# A nanobody against a bacterial phosphoribosylpyrophosphate synthetase

The target is a bacterial protein annotated as phosphoribosylpyrophosphate synthetase, and the sequence shown may be only one domain of it. The binder is a nanobody of 118 residues.

Target: MGKYTSLSEAINDLTKKGYTYNFNMKEEFIECAEQNCQLQPDEFNIDEKHRFQEMSDVDNESVLYAISSKDGKIKGLLVNAYGIYADYASFKLVQKLNRPER

Starting binder: QVQLVQSGGGLVQAGGSLRLSCAASVRLSSIIVMGWYRQAPGKQRELVADILDDGVTNYADSGKGRFTISRDNAKNTVYLQMNRLKPEDTAVYYCHAMIAGSRDPNAWGQGTQVTVSS

Co-folded model of the target and the binder:
Amino acid sequence: MGKYTSLSEAINDLTKKGYTYNFNMKEEFIECAEQNCQLQPDEFNIDEKHRFQEMSDVDNESVLYAISSKDGKIKGLLVNAYGIYADYASFKLVQKLNRPER
Amino acid sequence: QVQLVQSGGGLVQAGGSLRLSCAASVRLSSIIVMGWYRQAPGKQRELVADILDDGVTNYADSGKGRFTISRDNAKNTVYLQMNRLKPEDTAVYYCHAMIAGSRDPNAWGQGTQVTVSS
């Protein structure tokens, strides 16, 4: 979890590892404009999850997800700056993203 | 909502040069990474180059050594200088930006056609 010292470092490394798609979080799925794709919670895996604390604000974390589709065709990044419980996301999507890392 | 306005592009002979521009509606300091993707007909969109907020740049192998990404913070603009262009560089080029702390962190430009004739 402390592999990267900054969000920019993590984005750079993960992009080099092939996570070149860019996801937005919607109510019940994540989507990427690059391929007009939508992935339901059961259609993707979270390959890596990294937390970043910008400056000294402990309540304002950024979380970076490296995500792959289960069919293996799409690898991309999702950035969430103010927690995964965005007021517009469904319970199922939030539960997927909040899974403990073990 | 962040707006990305692209300019540049067009038709050029092989061996020629083009400079693409992408102006952002927010200060570049608010953008974690900004860059260019391209999509040729029948192909998947691919990353061409990006520049991060700390100044680190990355280039896809297809343009390495020929393309240079840079930014001008005073103009809120990122540039892609493309030299020694080849017909296989023909594609629609899209500007992309990722804004941390946004509900919709990814913004895209409208697309700019680049056509390289042999």

The site includes a helix bearing target L7, S8, I11 and N12, a loop from T20 to K26, another around E34, and a largely hydrophobic patch from V79 to Y88. Numbering is sequential along each chain and follows no antibody scheme. All structures and binding effects here are computed, not measured.

Substitutions are always in the binder. Each mutant is made from, and compared with, the parent sequence, meaning the best design so far.

## Contacts from CDR2 and CDR3

The first mutant is N58→G, in CDR2, where the asparagine hydrogen-bonds to target N12. Following this substitution, the complex is predicted to be far less stable. No reliable pose emerges. Glycine removes the bonding amide and adds backbone flexibility, and either could be responsible.

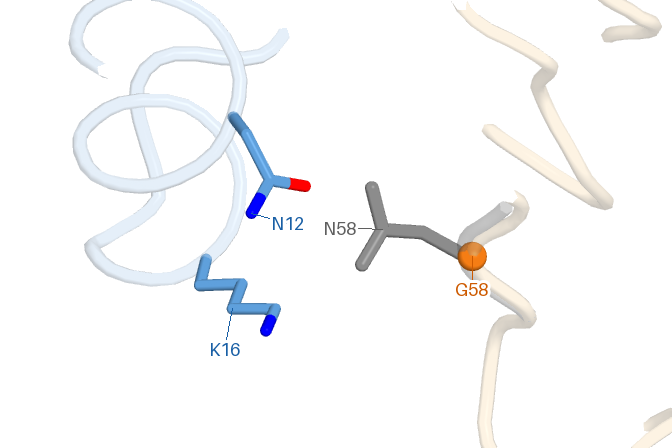
N58→G laid onto the parent's pose near target N12 and K16, with the old side chain gray, the new residue orange and target residues blue. The close-ups each come from a single predicted structure, whose polar contacts are dashed; some don't hold up in repeat predictions, and the text doesn't count them.

Next, N58→K is combined with N106→D. N58 bonds to target N12, while N106, in CDR3, rests against target N22 and hydrogen-bonds to N24 and the backbone of F23. With both substitutions, the binder's predicted hold loosens sharply. The mutant cannot be placed with confidence, and this result alone cannot divide the blame.

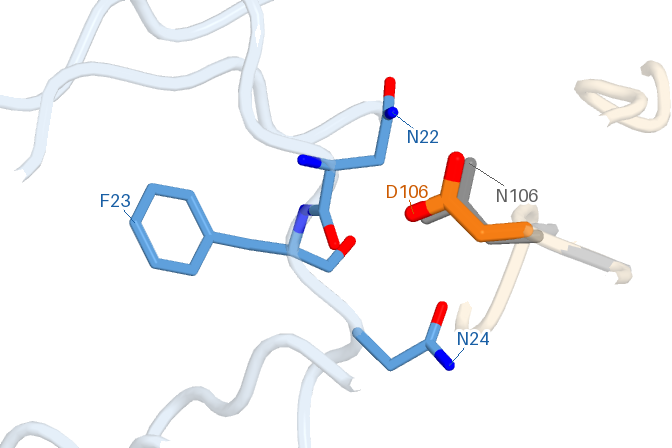
N106→D laid onto the parent's pose, with target N22, F23 and N24.

N106→D is then made alone, altering the same contacts with target N22, F23 and N24. The binder is predicted to hold the target far less firmly, again without a dependable pose. This substitution is therefore damaging by itself. Aspartate has nearly the shape of asparagine, but its side chain is charged and cannot donate a hydrogen bond, which this loop probably requires.

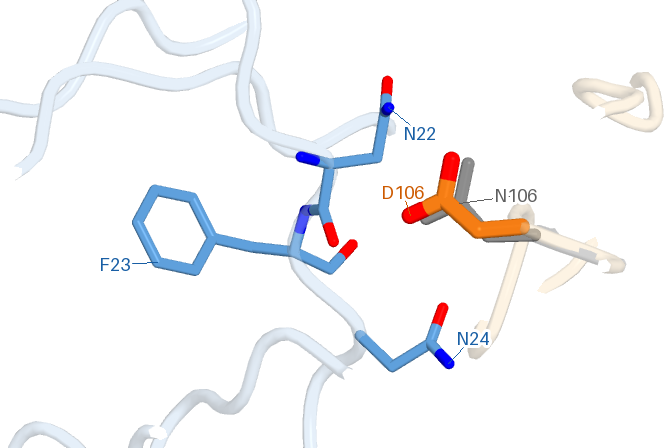
The single substitution N106→D superimposed on the parent's pose beside target N22, F23 and N24.

R103→M replaces a CDR3 arginine that lies against target Y88. It seems from the prediction that this variant binds about as strongly as the parent sequence, which stays in place. Methionine keeps the Y88 contact and also meets target Y85. A long side chain against the aromatic rings may matter more here than positive charge.

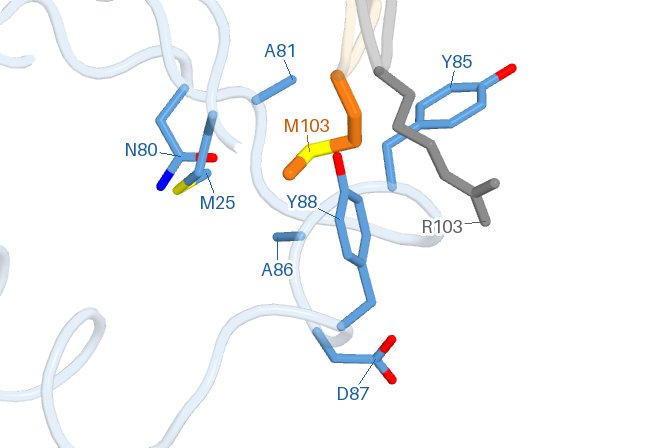
R103→M among target residues including A81, Y85 and Y88.

Now consider N58→A, another replacement for the amide that bonds to target N12. It is predicted to hurt binding badly, and no trustworthy pose is found. Alanine lacks glycine's unusual flexibility, so the loss of the amide becomes the likelier explanation for both results.

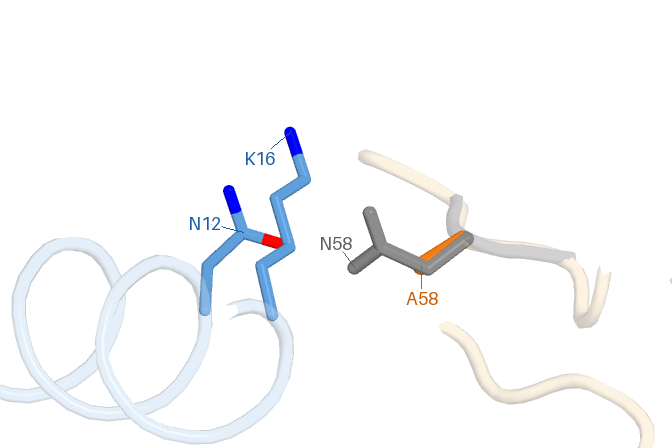
N58→A laid onto the parent's pose near target N12 and K16.

## CDR1 and the target helix

I32→G removes a CDR1 side chain that nestles against target L7 and I11. Following this substitution, the binder is expected to bind far less tightly. Its position on the target becomes uncertain. Isoleucine covers a hydrophobic face of the helix, and glycine presumably leaves a gap there.

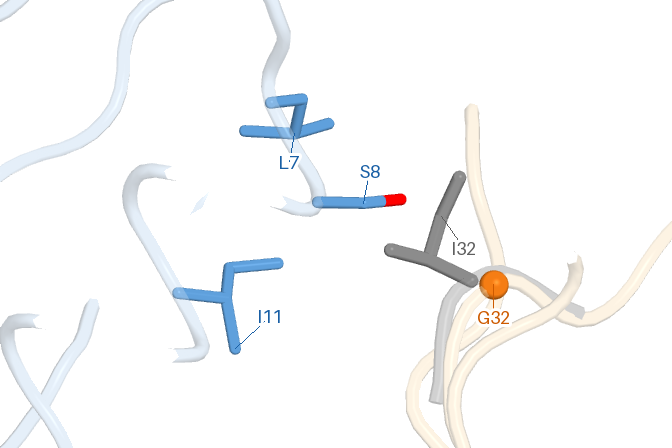
I32→G laid onto the parent's pose, with target L7, S8 and I11.

## CDR3 along the N22–K26 loop

N106→I puts a hydrophobic side chain where asparagine meets target N22, F23 and N24. The modelled complex is much less stable, with no convincing pose. Isoleucine is uncharged, so unwanted charge cannot be the whole story at this position. Like aspartate, it lacks a side-chain hydrogen-bond donor.

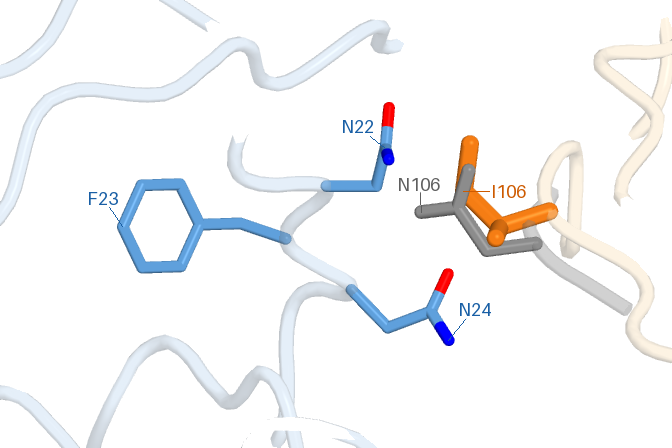
N106→I beside target N22, F23 and N24.

The next mutant pairs P105→H with N106→T. The proline only grazes target F23, N24 and V79, next to the hydrogen bonds made by N106. With these substitutions, the computed hold on the target loosens greatly. No pose can be trusted. Threonine's hydroxyl may be a poor stand-in for the longer amide, but losing proline could also reshape CDR3, and the effects cannot be separated.

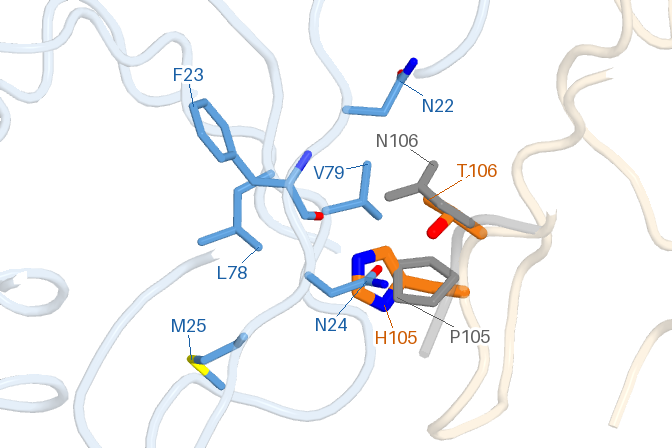
P105→H and N106→T laid onto the parent's pose, with target residues including N22, F23, N24 and V79.

D54→W comes together with N106→K. D54, in CDR2, just brushes target S8, while N106 is bonded to the F23–N24 stretch. The binder is predicted to hold the target much less firmly, and its placement is unresolved. Lysine can donate hydrogen bonds but may be too long for this spot. Given the other results at 106, we learn little about tryptophan at 54.

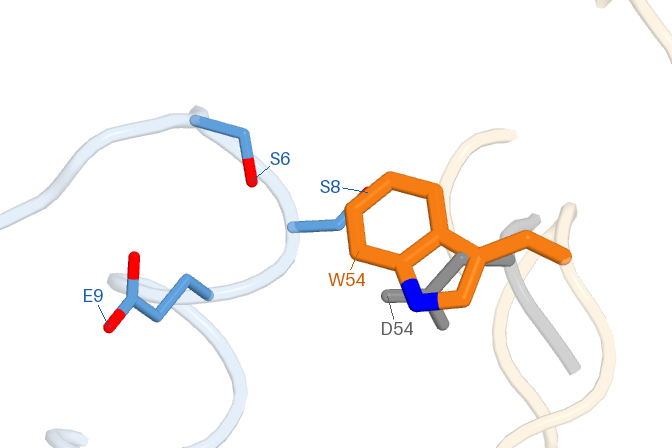
D54→W laid onto the parent's pose near target S6, S8 and E9.

D104→E lengthens the CDR3 side chain that forms a salt bridge with target K26. This variant appears, in the prediction, to bind more strongly than the parent sequence. Glutamate keeps the salt bridge and adds packing against target N24, although it also comes near the like charge of target E31. The extra methylene plausibly gives it a more comfortable reach. D104→E is carried forward.

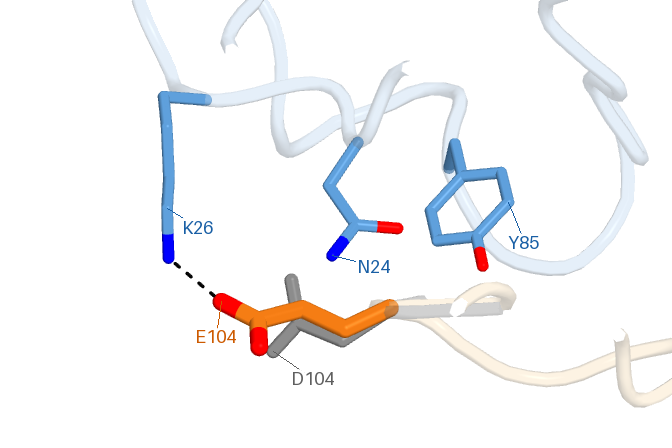
D104→E with target N24, K26 and Y85.

## CDR2 and the S8–T15 stretch

Take D53→N and S102→I together. D53, in CDR2, hydrogen-bonds to target S8, and S102, in CDR3, lightly touches target I84. The pair is predicted to leave binding essentially unchanged, and neither is kept. N53 preserves the S8 bond, I102 still only skims I84, and binder E104 is no longer close to target E31. Position 53 may not need a charge, though opposing effects could be cancelling.

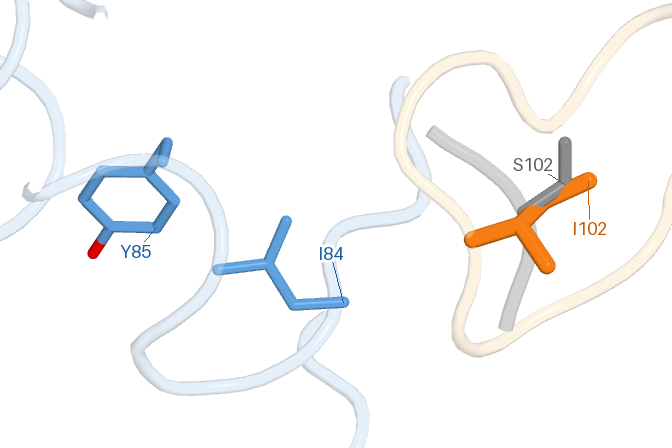
S102→I near target I84 and Y85.

D53→S shortens the side chain that bonds to target S8. Following this substitution, the binder is expected to bind less tightly. Serine still hydrogen-bonds to S8, so the contacts do not explain the decline.

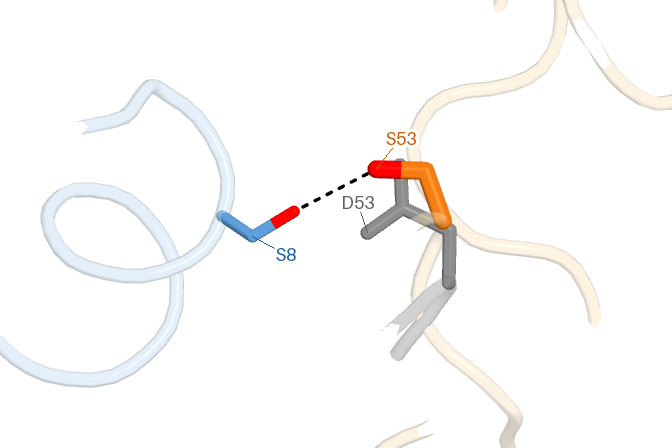
D53→S beside target S8.

V56→F enlarges a CDR2 residue in slight contact with target N12. The complex is computed to be less stable. Phenylalanine makes no consistent contact with the target, so its ring apparently finds nothing to lie against and may disturb CDR2.

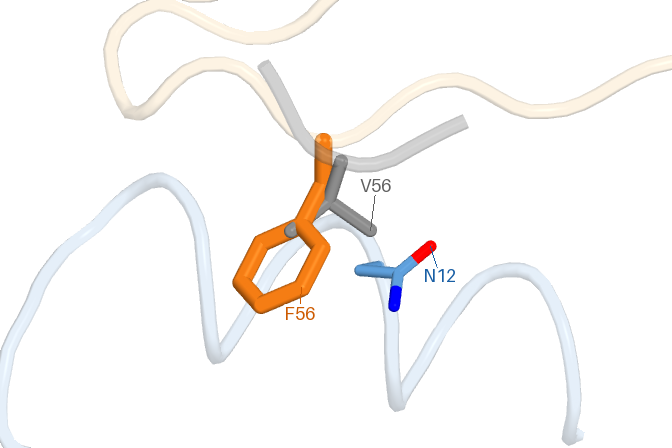
V56→F near target N12.

D50→N neutralizes a CDR2 residue that has no steady contact with the target. With this substitution, the predicted hold tightens markedly. N50 itself only grazes target T15, but binder L47 now packs against target T20, and binder L52 against target I11. Binder E104 loses its N24 packing and its proximity to target E31. A likely reading is that a charge is costly to bury here, and the neutral amide lets nearby hydrophobic side chains settle closer. D50→N joins the parent sequence.

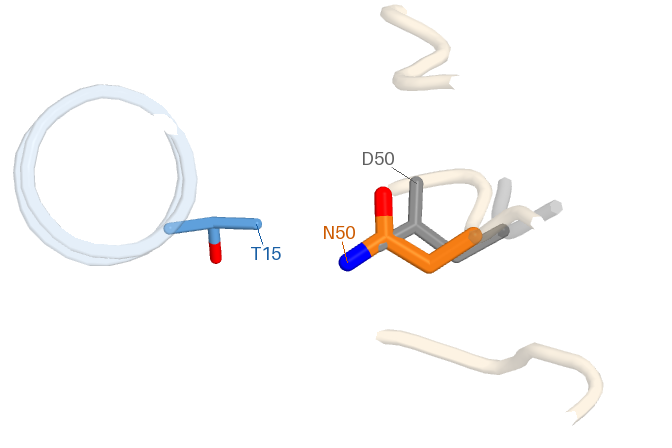
D50→N near target T15.

The next mutant combines L52→Q and E104→Q. L52 lies against target S8, I11 and N12, while E104 forms the salt bridge with target K26. The binder is predicted to hold the target far less firmly. Q52 still meets S8 and N12 and bonds to the S8 backbone, but loses I11. Q104 only brushes N24 and K26. A hydrophobic contact and a salt bridge disappear together, and either loss could account for the result.

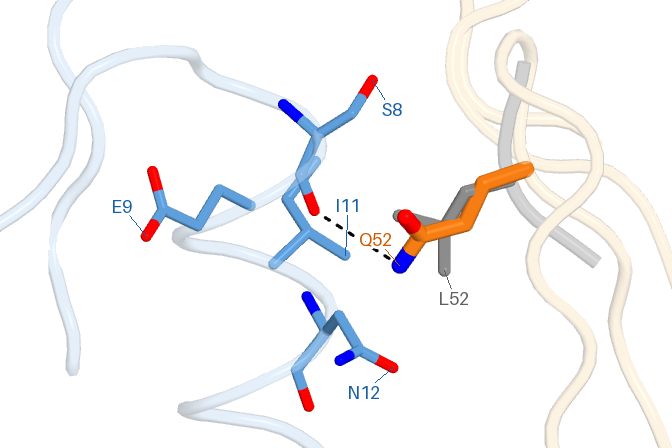
L52→Q with target S8, E9, I11 and N12.

## The CDR3 tip and the CDR2 edge

G101→E and S102→L change neighbors in CDR3. G101 barely reaches target A81, and S102 has no persistent contact in the current parent sequence. The prediction suggests that this variant binds more strongly. E101 packs against target Y82, L102 lightly touches target I84, and binder E104 regains its packing on target N24. The larger side chains probably extend the interface, though neither can be credited alone. Both are carried forward.

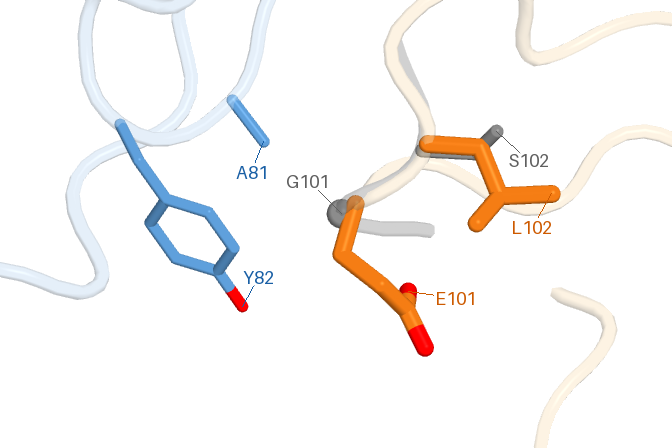
G101→E and S102→L with target A81 and Y82.

Now look at L102→V, which shortens the side chain grazing target I84. It is predicted to hurt binding, so leucine stays. Valine still grazes I84, but binder P105 loses its packing against target V79. Branching close to the backbone may shift the loop. That could also explain why isoleucine brought no gain earlier, although it came with another substitution.

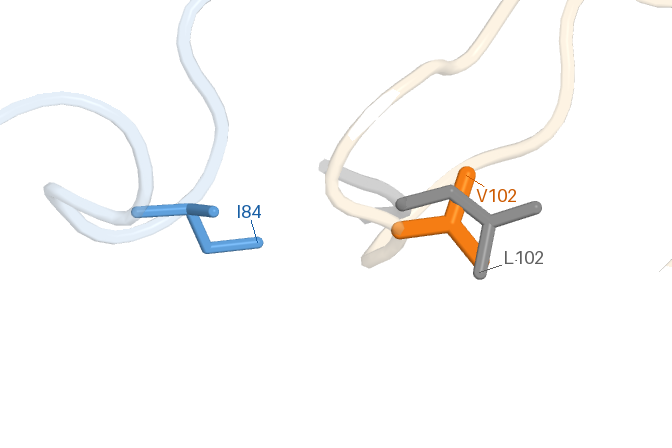
L102→V near target I84.

D53→S is made again, now in a parent sequence carrying N50, E101 and L102, where D53 still bonds to target S8. The mutant is expected to bind about as tightly as the parent, and it is not adopted. Serine now only brushes S8. The same substitution was unfavorable earlier, so its effect seems to depend on the rest of the interface.

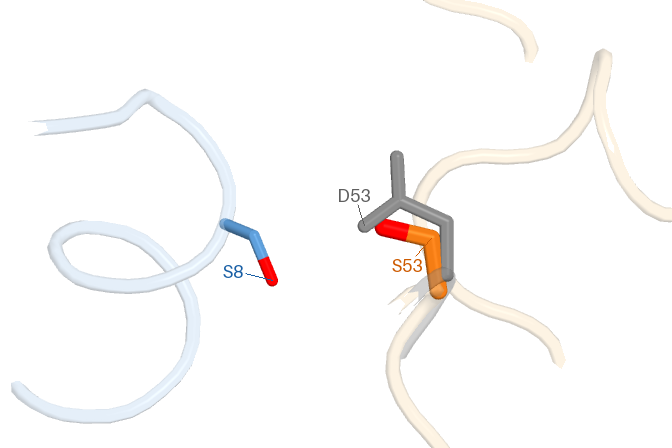
D53→S in the later parent sequence, beside target S8.

## The whole interface

The best design carries D50→N, G101→E, S102→L and D104→E. It is predicted to bind far better than the starting sequence, with a confidently modelled interface.

Final binder: QVQLVQSGGGLVQAGGSLRLSCAASVRLSSIIVMGWYRQAPGKQRELVANILDDGVTNYADSGKGRFTISRDNAKNTVYLQMNRLKPEDTAVYYCHAMIAELREPNAWGQGTQVTVSS

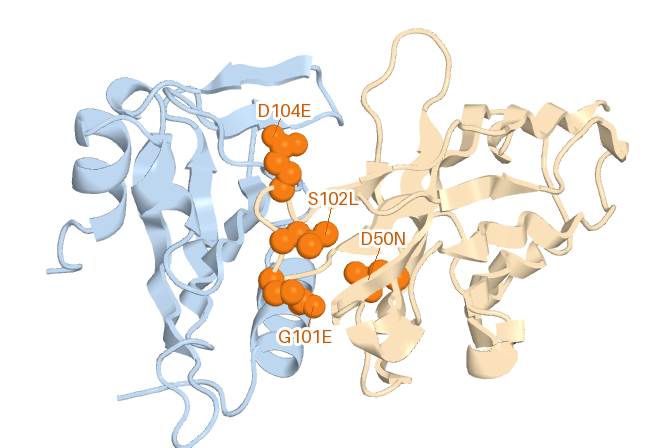
The final complex, with the target pale blue, the binder pale orange and the side chains that differ from the start as orange spheres.

On the target helix, the predictions favor hydrophobic cover beside polar contacts: binder I32 against target L7 and I11, binder L52 against I11 and N12, and binder N58 bonded to N12. They also favor neutral asparagine over aspartate at binder position 50. Position 53, facing target S8, is more forgiving.

Along the target's N22–K26 loop, they favor asparagine at binder position 106, with its bonds to F23 and N24, and glutamate at 104, paired with K26. Near the V79–Y88 patch, they favor E101 together with L102, while either arginine or methionine serves at 103. Binder framework residues Y37, R45, L47 and W108 complete the modelled interface around target T20, N22, A33 and E34, though none was varied.

The predictions argue against stripping the side chains at binder positions 32 or 58, replacing N106, putting phenylalanine at 56 or valine at 102, and changing both 52 and 104 to glutamine.